# A nanobody at the surface of a DUF2258 protein

The target was a DUF2258 domain-containing protein from the TACK group, possibly a single domain of it: MPYELSSGLVIAGAYADKIRRTLFAQAKSINVSTDEVVRASAELNVVLYEILVNRLKIDKGDAVRIRIEYNVNDGKIEWLYGTLKIEAFKRINDEEVGKIVREIIAKAEELIKERLGR

The starting nanobody had this sequence: QVQLVESGGGSVQAGGSLRLSCAASGSKFKLLGWGWFRQAPGKEREGVAALNLLANETYYADSVKGRFTVSLDNAKNTVYLQMNSLKPEDTALYYCAADVLVGFDGLREDQYQYWGQGTQVTVSA

Predicted structure:
């Protein structure tokens, strides 16, 4: 049964470190060497970088969740690339969000009366 | 066991130049990300310049753009930081960092596994 690596939901700028830290934590329980974690993380990062940065052009302030399965054979991590799943979430422009927040706050009392009064 | 050794720090008057070097040894894997960081007294360490070998791109903090240049000599496994038009606010302990992984712009501390001990740069008014 293959192992699974999941980043959880992370800010995209931190994806590479999150993947590496998660793999280190899992590797302790399956006796994979530190060198192998580094090697496997570097391999996966090449693939993820091409997908997230070069092709999807995700901004570092966006969010991602990455999942991939892997096998361990003779102390070596073998990524099962066919299982790679990525969820990507674009951040709504902060200026646009702020404008709406200010507009609604400015009329908050009126809005509350309309929705909860009458 | 990867070791990063910075050199080239020193004292210079405002407007002067310095070139920092950081030599890497002991890595079993190619170092694809390189960064220069600095920490002034009483402040948090900040990213200054970075080199991303997957994207073949360099990145700079706004405070140093146009004045600092990062470069790499692959044959010597050595990264450089050319610092021109130095200002008193550039005074800091400068650290080299490197990693086999690369992230986005490389100016984040948490993207690097390997760190040097730092070299002092002092810019007098």
């Amino acid at each position: 049964m293959p192992y699974e690596l999941s980043s959880g939901l992370v800010i995209a700028g931190a994806y590479a470190d999150k993947i590496r830290r998660t793999l280190f934590a899992q590797a302790k329980s399956i006796n994979v060497s530190t060198d192998e974690v580094v090697r496997a993380s570097a391999e996966l990062n090449v693939v993820l970088y091409e997908i997230l940065v070069n092709r999807l052009k995700i901004d570092k302030g966006d969010a991602v969740r990455i999942r991939i399965e892997y096998n361990v054979n003779d102390g070596k991590i073998e990524w099962l690339y066919g299982t790679l799943k990525i969820e990507a979430f674009k951040r709504i422009n902060d200026e646009e969000v702020g404008k709406i927040v200010r507009e609604i706050i400015a009329k908050a009392e009126e809005l509350i009366k309309e929705r909860l009064g009458r | 066991q990867v070791q990063l050794v910075e050199s080239g720090g020193g004292s210079v008057q405002a407007g002067g130049s310095l070139r920092l070097s950081c030599a890497a040894s002991g890595s079993k894997f190619k170092l694809l990300g390189w960064g220069w960081f600095r920490q002034a007294p009483g402040k948090e360490r900040e990213g200054v310049a970075a080199l991303n070998l997957l994207a073949n791109e360099t990145y700079y903090a706004d405070s140093v753009k146009g004045r600092f240049t990062v470069s790499l000599d692959n044959a010597k496994n050595t990264v450089y930081l050319q610092m021109n038009s130095l200002k008193p606010e550039d005074t800091a302990l400068y650290y080299c960092a490197a990693d086999v992984l690369v992230g986005f712009d490389g100016l984040r501390e948490d993207q690097y596994q390997y760190w040097g001990q730092g070299t002092q740069v002092t810019v007098s008014a």

The site spanned the target's helical residues from Y15 to V53 and its loops at A12–A14 and I58–K60. The binder's CDR1 lay by target D35, CDR2 by target Y49, and CDR3 stretched between target V38 and K60. Numbering is sequential along each chain and follows no antibody scheme. All structures and outcomes here reflect a computer model's judgment of the interface, and none was measured.

## Round 1: V100I and L101V

With V100I and L101V in CDR3, the nanobody was predicted to bind worse. Binder V100 had touched target V38, while L101 had rested among target A16, R20, S41, A42 and N45. Adding a carbon at one position and removing one next door may have upset the fit, but the variant could not be placed reliably. The starting sequence remained the working design.

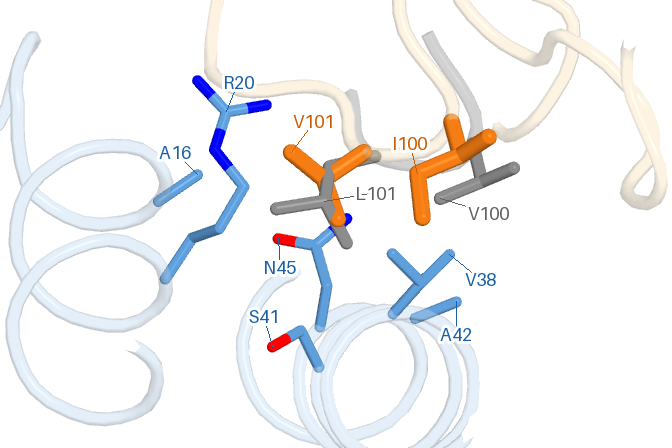
V100I and L101V near target A16, R20, V38 and N45, with old side chains gray, new ones orange and target residues blue. The close-ups each come from a single predicted structure, whose polar contacts are dashed; the text follows the consensus of the predictions, so the two can differ.

## Round 2: D105I

D105I in CDR3 lowered predicted affinity and was dropped. The aspartate had formed a salt bridge with target K60, which isoleucine cannot do. A hydrophobic group may suit this charged spot poorly, although the variant's placement was too uncertain to tell.

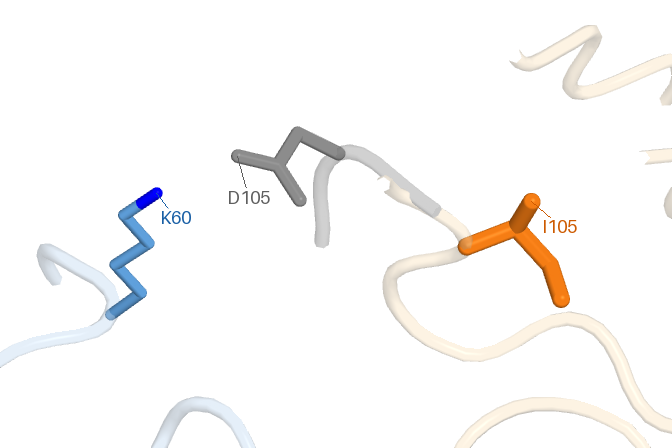
D105I, overlaid on the earlier design's pose, beside target K60.

## Round 3: A55G and F104M

A55G in CDR2 and F104M in CDR3 raised predicted affinity greatly and entered the working design. Glycine nearly gave up the alanine's contact with target Y49. Methionine kept the phenylalanine's contacts with target A12, G13, Y15, V53, I58 and K60, exchanging D59 for L52. A flexible chain may follow this largely hydrophobic pocket better than a rigid ring, though either mutation could have supplied the gain.

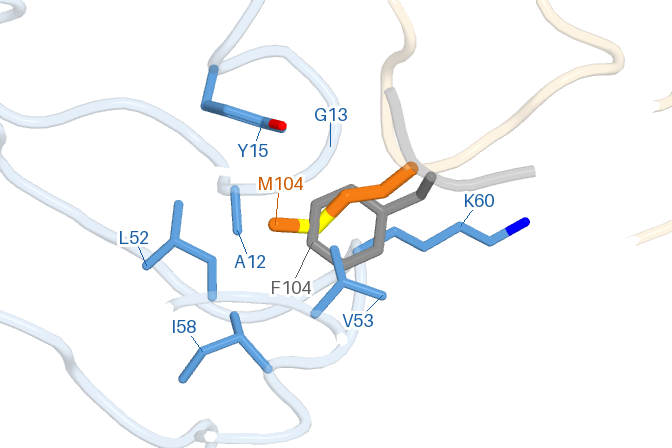
F104M among target A12, Y15, L52, V53 and I58.

## Round 4: G106V and D110S

The CDR3 pair G106V and D110S was predicted to bind better and was kept. Position 106 had no lasting target contact before or after, and position 110 only grazed target D17. Serine may have relieved repulsion between the aspartates, or valine may have steadied the loop. Nearby, binder R108 gained a hydrogen bond to the target G13 backbone and contact with A14.

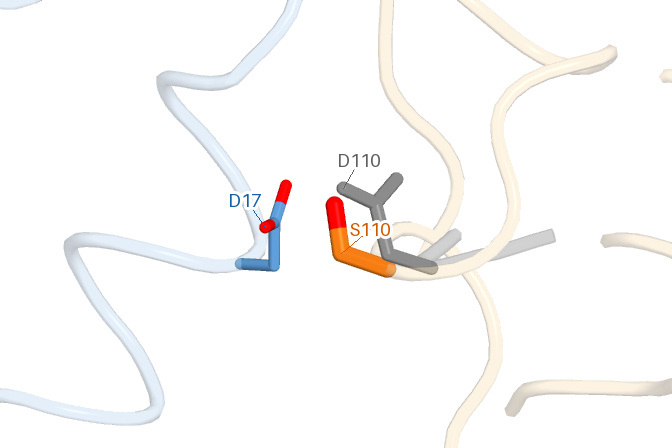
D110S near target D17.

## Round 5: D99H and V102I

Predicted affinity fell steeply with D99H and V102I in CDR3, and both were discarded. Binder D99 had formed a salt bridge with target R20, which histidine scarcely reached. Isoleucine preserved the valine's backbone hydrogen bond to target N45, making the lost charge the likelier cause.

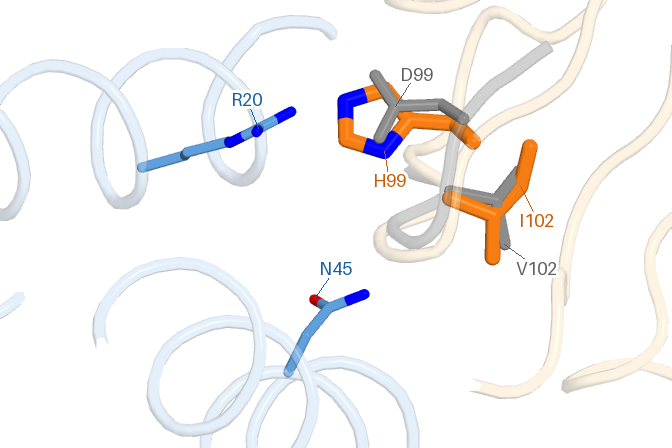
D99H and V102I with target R20 and N45.

## Round 6: M104F and R108G

Combining M104F and R108G in CDR3 gave a design predicted to bind far worse, so neither was retained. Phenylalanine touched the same target residues as methionine. Glycine, however, lost the arginine's salt bridge with target D17, hydrogen bond to G13 and contact with A14. This pointed toward the arginine, without excluding a poorer fit of the ring.

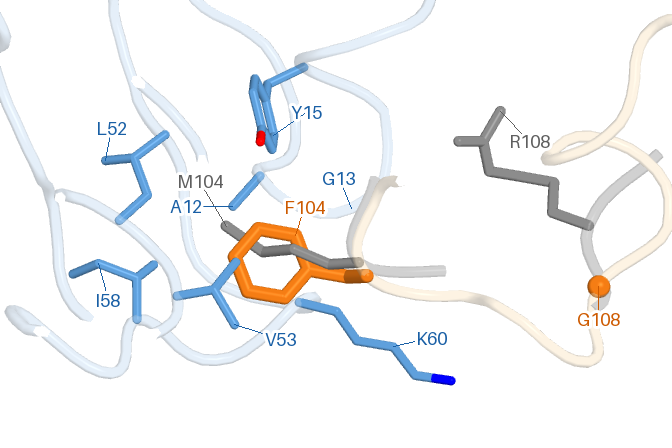
M104F and R108G, with target residues including G13, Y15, L52 and I58.

## Round 7: G33L

G33L in CDR1 improved predicted binding and joined the working design. Neither residue made steady contact with the target, so leucine presumably acted indirectly, perhaps by supporting the neighboring loops. Binder L54, L101 and V102 regained contacts with target V46, N45 and Y15, respectively, but other contacts disappeared, leaving the cause unclear.

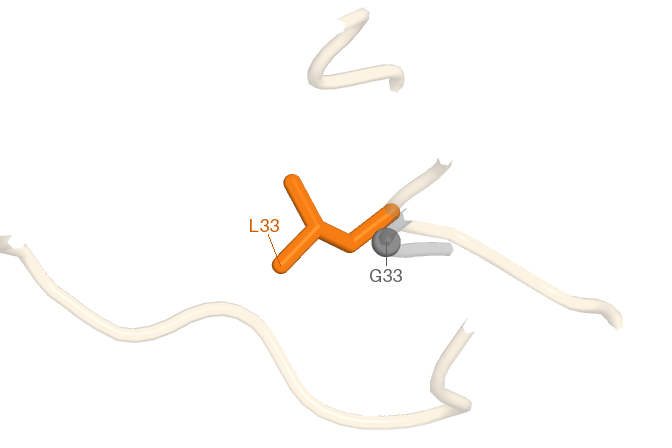
G33L, with no target residue near enough to draw.

## Round 8: D99Q and Q111S

D99Q and Q111S, both in CDR3, brought a large fall in predicted affinity and were set aside. Neutral glutamine at 99 lost the salt bridge with target R20, and binder Q113 also lost its hold on that arginine. The shorter serine at 111 lacked the former hydrogen bond to the target G13 backbone. Either mutation could have contributed.

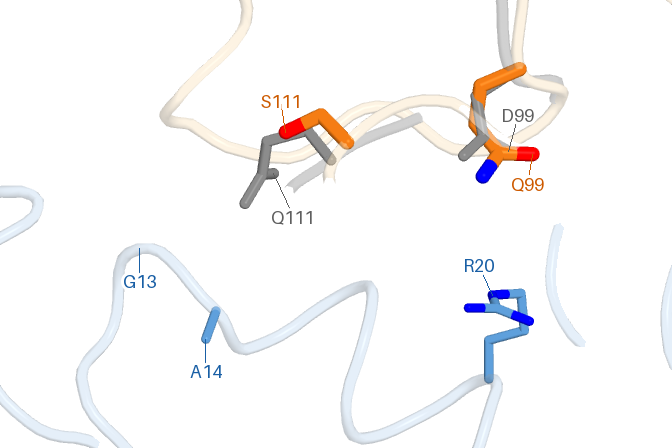
D99Q and Q111S near target G13, A14 and R20.

## Round 9: F29S, L101V and G103S

With F29S in CDR1 and L101V and G103S in CDR3, predicted affinity rose, and all three were carried forward. Serine 29 surrendered most of the ring's contact with target D35, V38 and R39. Valine 101 kept target A16, S41 and N45 but released R20 and A42, the latter passing to binder V100.

Where glycine 103 had only skimmed the surface, serine touched target A14 and hydrogen-bonded to the A16 and D17 backbone and the D17 side chain. A small hydroxyl suits the exposed backbone groups at the start of a helix, a plausible but unisolated source of the gain. L101V, also present in round 1, was evidently tolerable in this setting.

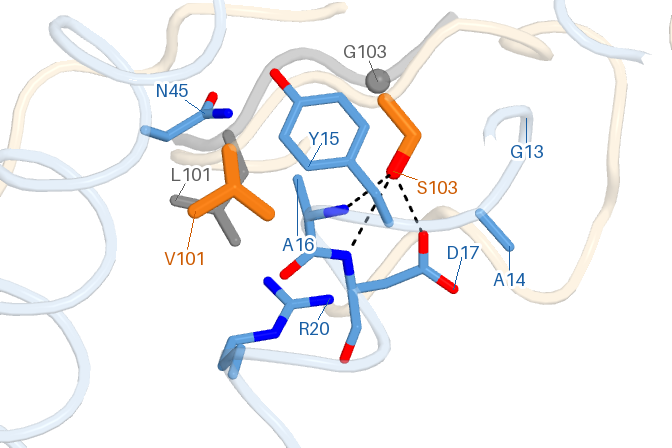
L101V and G103S around target A14, A16, D17 and N45.

## Round 10: S29F and D105F

S29F in CDR1 together with D105F in CDR3 was predicted to bind much worse and was dropped. Phenylalanine 29 recovered contact with target D35, V38 and R39. Phenylalanine 105 kept the aspartate's contacts with target G13 and K60 and added I11 and A14. Meanwhile, binder S103 lost its bond to the target D17 side chain, and R108 its bond to G13. The added bulk may have disturbed this polar network.

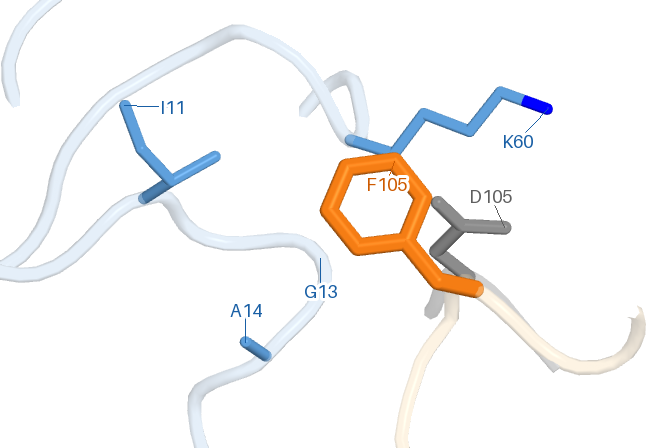
D105F beside target I11, G13, A14 and K60.

## Round 11: S103D and Q113R

After S103D and Q113R in CDR3, predicted affinity dropped sharply, and the working design stood. Aspartate still bonded to the target backbone, now from Y15 to D17, but replaced serine's bond to the D17 side chain with a nearby like charge. Arginine 113 touched target F24 but put positive charge beside R20, where glutamine had made a hydrogen bond. Repulsion at either site could explain the result.

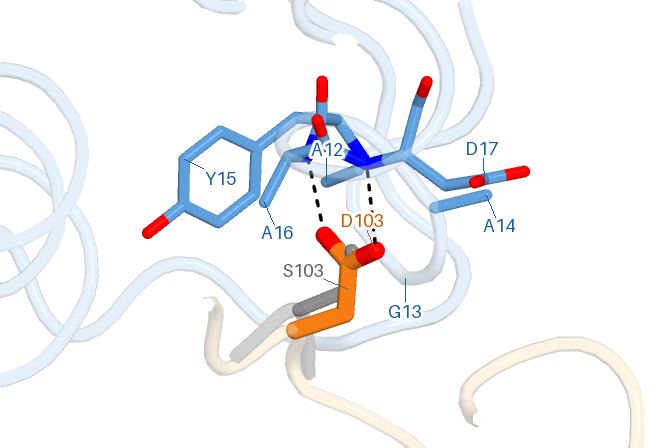
S103D against target residues A12 through D17.

## Round 12: D99Y, V100M and S110N

The CDR3 mutations D99Y, V100M and S110N weakened predicted binding greatly and were not kept. Tyrosine lay against target R20 and V38 but could not replace the salt bridge. Methionine held target V38 and lost A42, while asparagine lost serine's faint contact with target D17 and R21. Removing the charge at 99 was again a likely contributor.

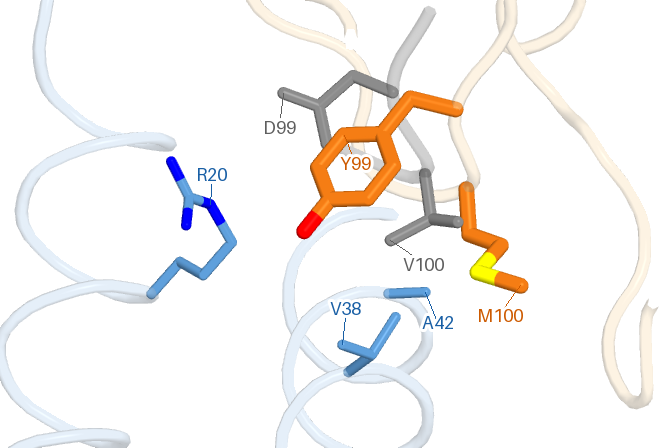
D99Y and V100M near target R20, V38 and A42.

## Round 13: L54T and S103T

A variant carrying L54T in CDR2 and S103T in CDR3 was predicted to bind far worse and was discarded. Leucine had covered target V46 and Y49, and serine had bonded to target A16 and D17. Threonine offers less hydrophobic surface than the former and more bulk than the latter, but no dependable structure emerged to test either explanation.

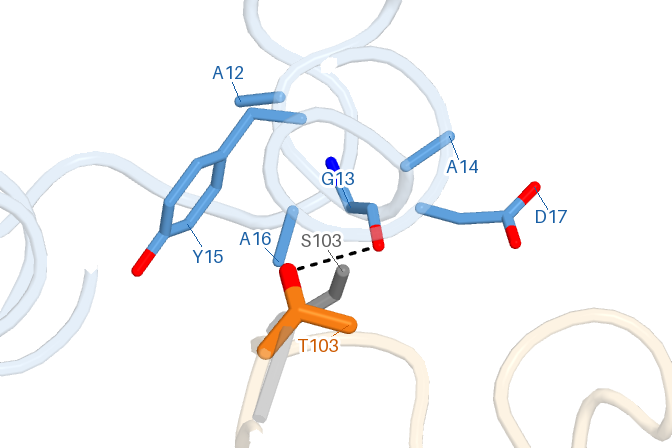
S103T by target residues A12 through D17.

## Round 14: D99N

D99N alone, in CDR3, caused a large drop in predicted affinity and was rejected. Asparagine is nearly the shape of aspartate but uncharged, and the salt bridge with target R20 dwindled to a marginal contact. Binder S103 also lost its bonds to target D17. This was the clearest evidence that position 99 needed its negative charge.

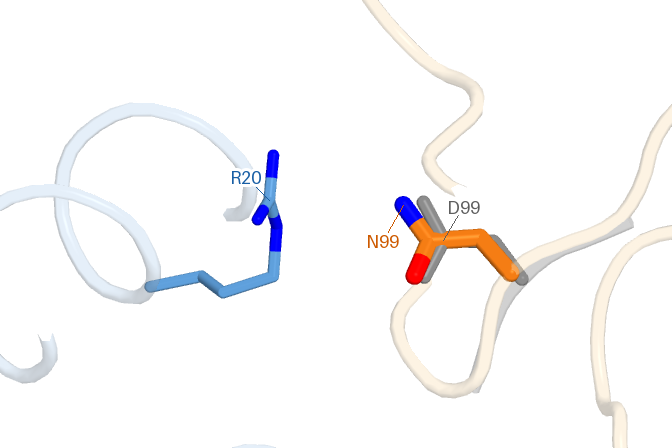
D99N opposite target R20.

## Round 15: G55I

With G55I in CDR2, the nanobody was predicted to bind much worse, leaving the working design unchanged. Isoleucine pressed against target Y49, which glycine had only brushed. However, binder L54 lost target V46, and S103 lost its contact with target A14 and bond to A16. The branched side chain may have strained CDR2 or shifted the binder.

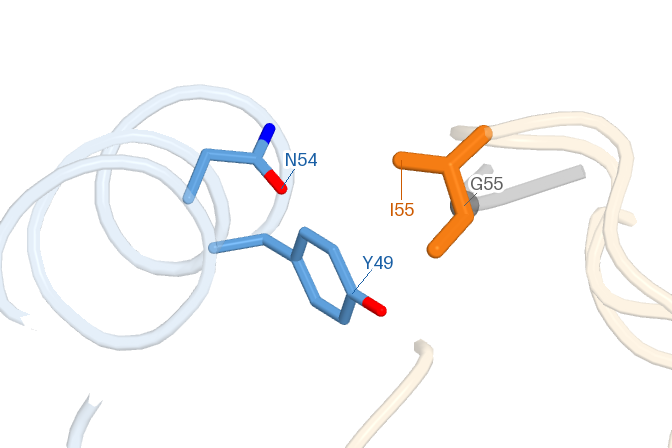
G55I near target Y49 and N54.

## What the predictions favor

The best design came from round 9 and carried F29S, G33L, A55G, L101V, G103S, F104M, G106V and D110S. It had a confidently modelled interface and was predicted to bind far better than the start.

Its sequence was: QVQLVESGGGSVQAGGSLRLSCAASGSKSKLLLWGWFRQAPGKEREGVAALNLLGNETYYADSVKGRFTVSLDNAKNTVYLQMNSLKPEDTALYYCAADVVVSMDVLRESQYQYWGQGTQVTVSA

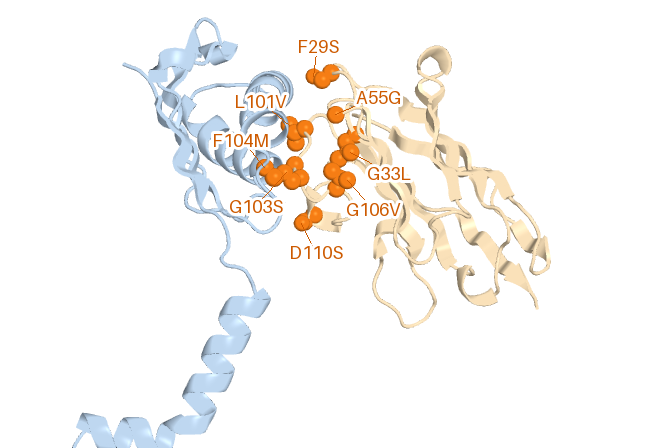
The final complex, with the target pale blue, the binder pale orange and mutated side chains as orange spheres.

The predictions favor a binder whose CDR3 carries most of the interface. The firmest preference is for aspartate at 99, facing target R20. Less directly, they support serine at 103 against target A16 and D17, methionine at 104 in the pocket by target Y15, L52, V53 and I58, and arginine at 108 opposite D17. Aspartate at 105 and glutamine at 113 complete the polar contacts, while valines at 100–102 follow the target helix from V38 to Y49.

Outside CDR3, the favored design has leucine at 54 over target V46 and Y49, glycine at 55 and leucine at 33, away from the target. Binder K28 and N52, never varied, pair with target D35 and Y49. The predictions argue against neutralizing position 99, placing like charges beside target D17 or R20, and adding hydrophobic bulk at 55 or 105, even where it makes new contacts.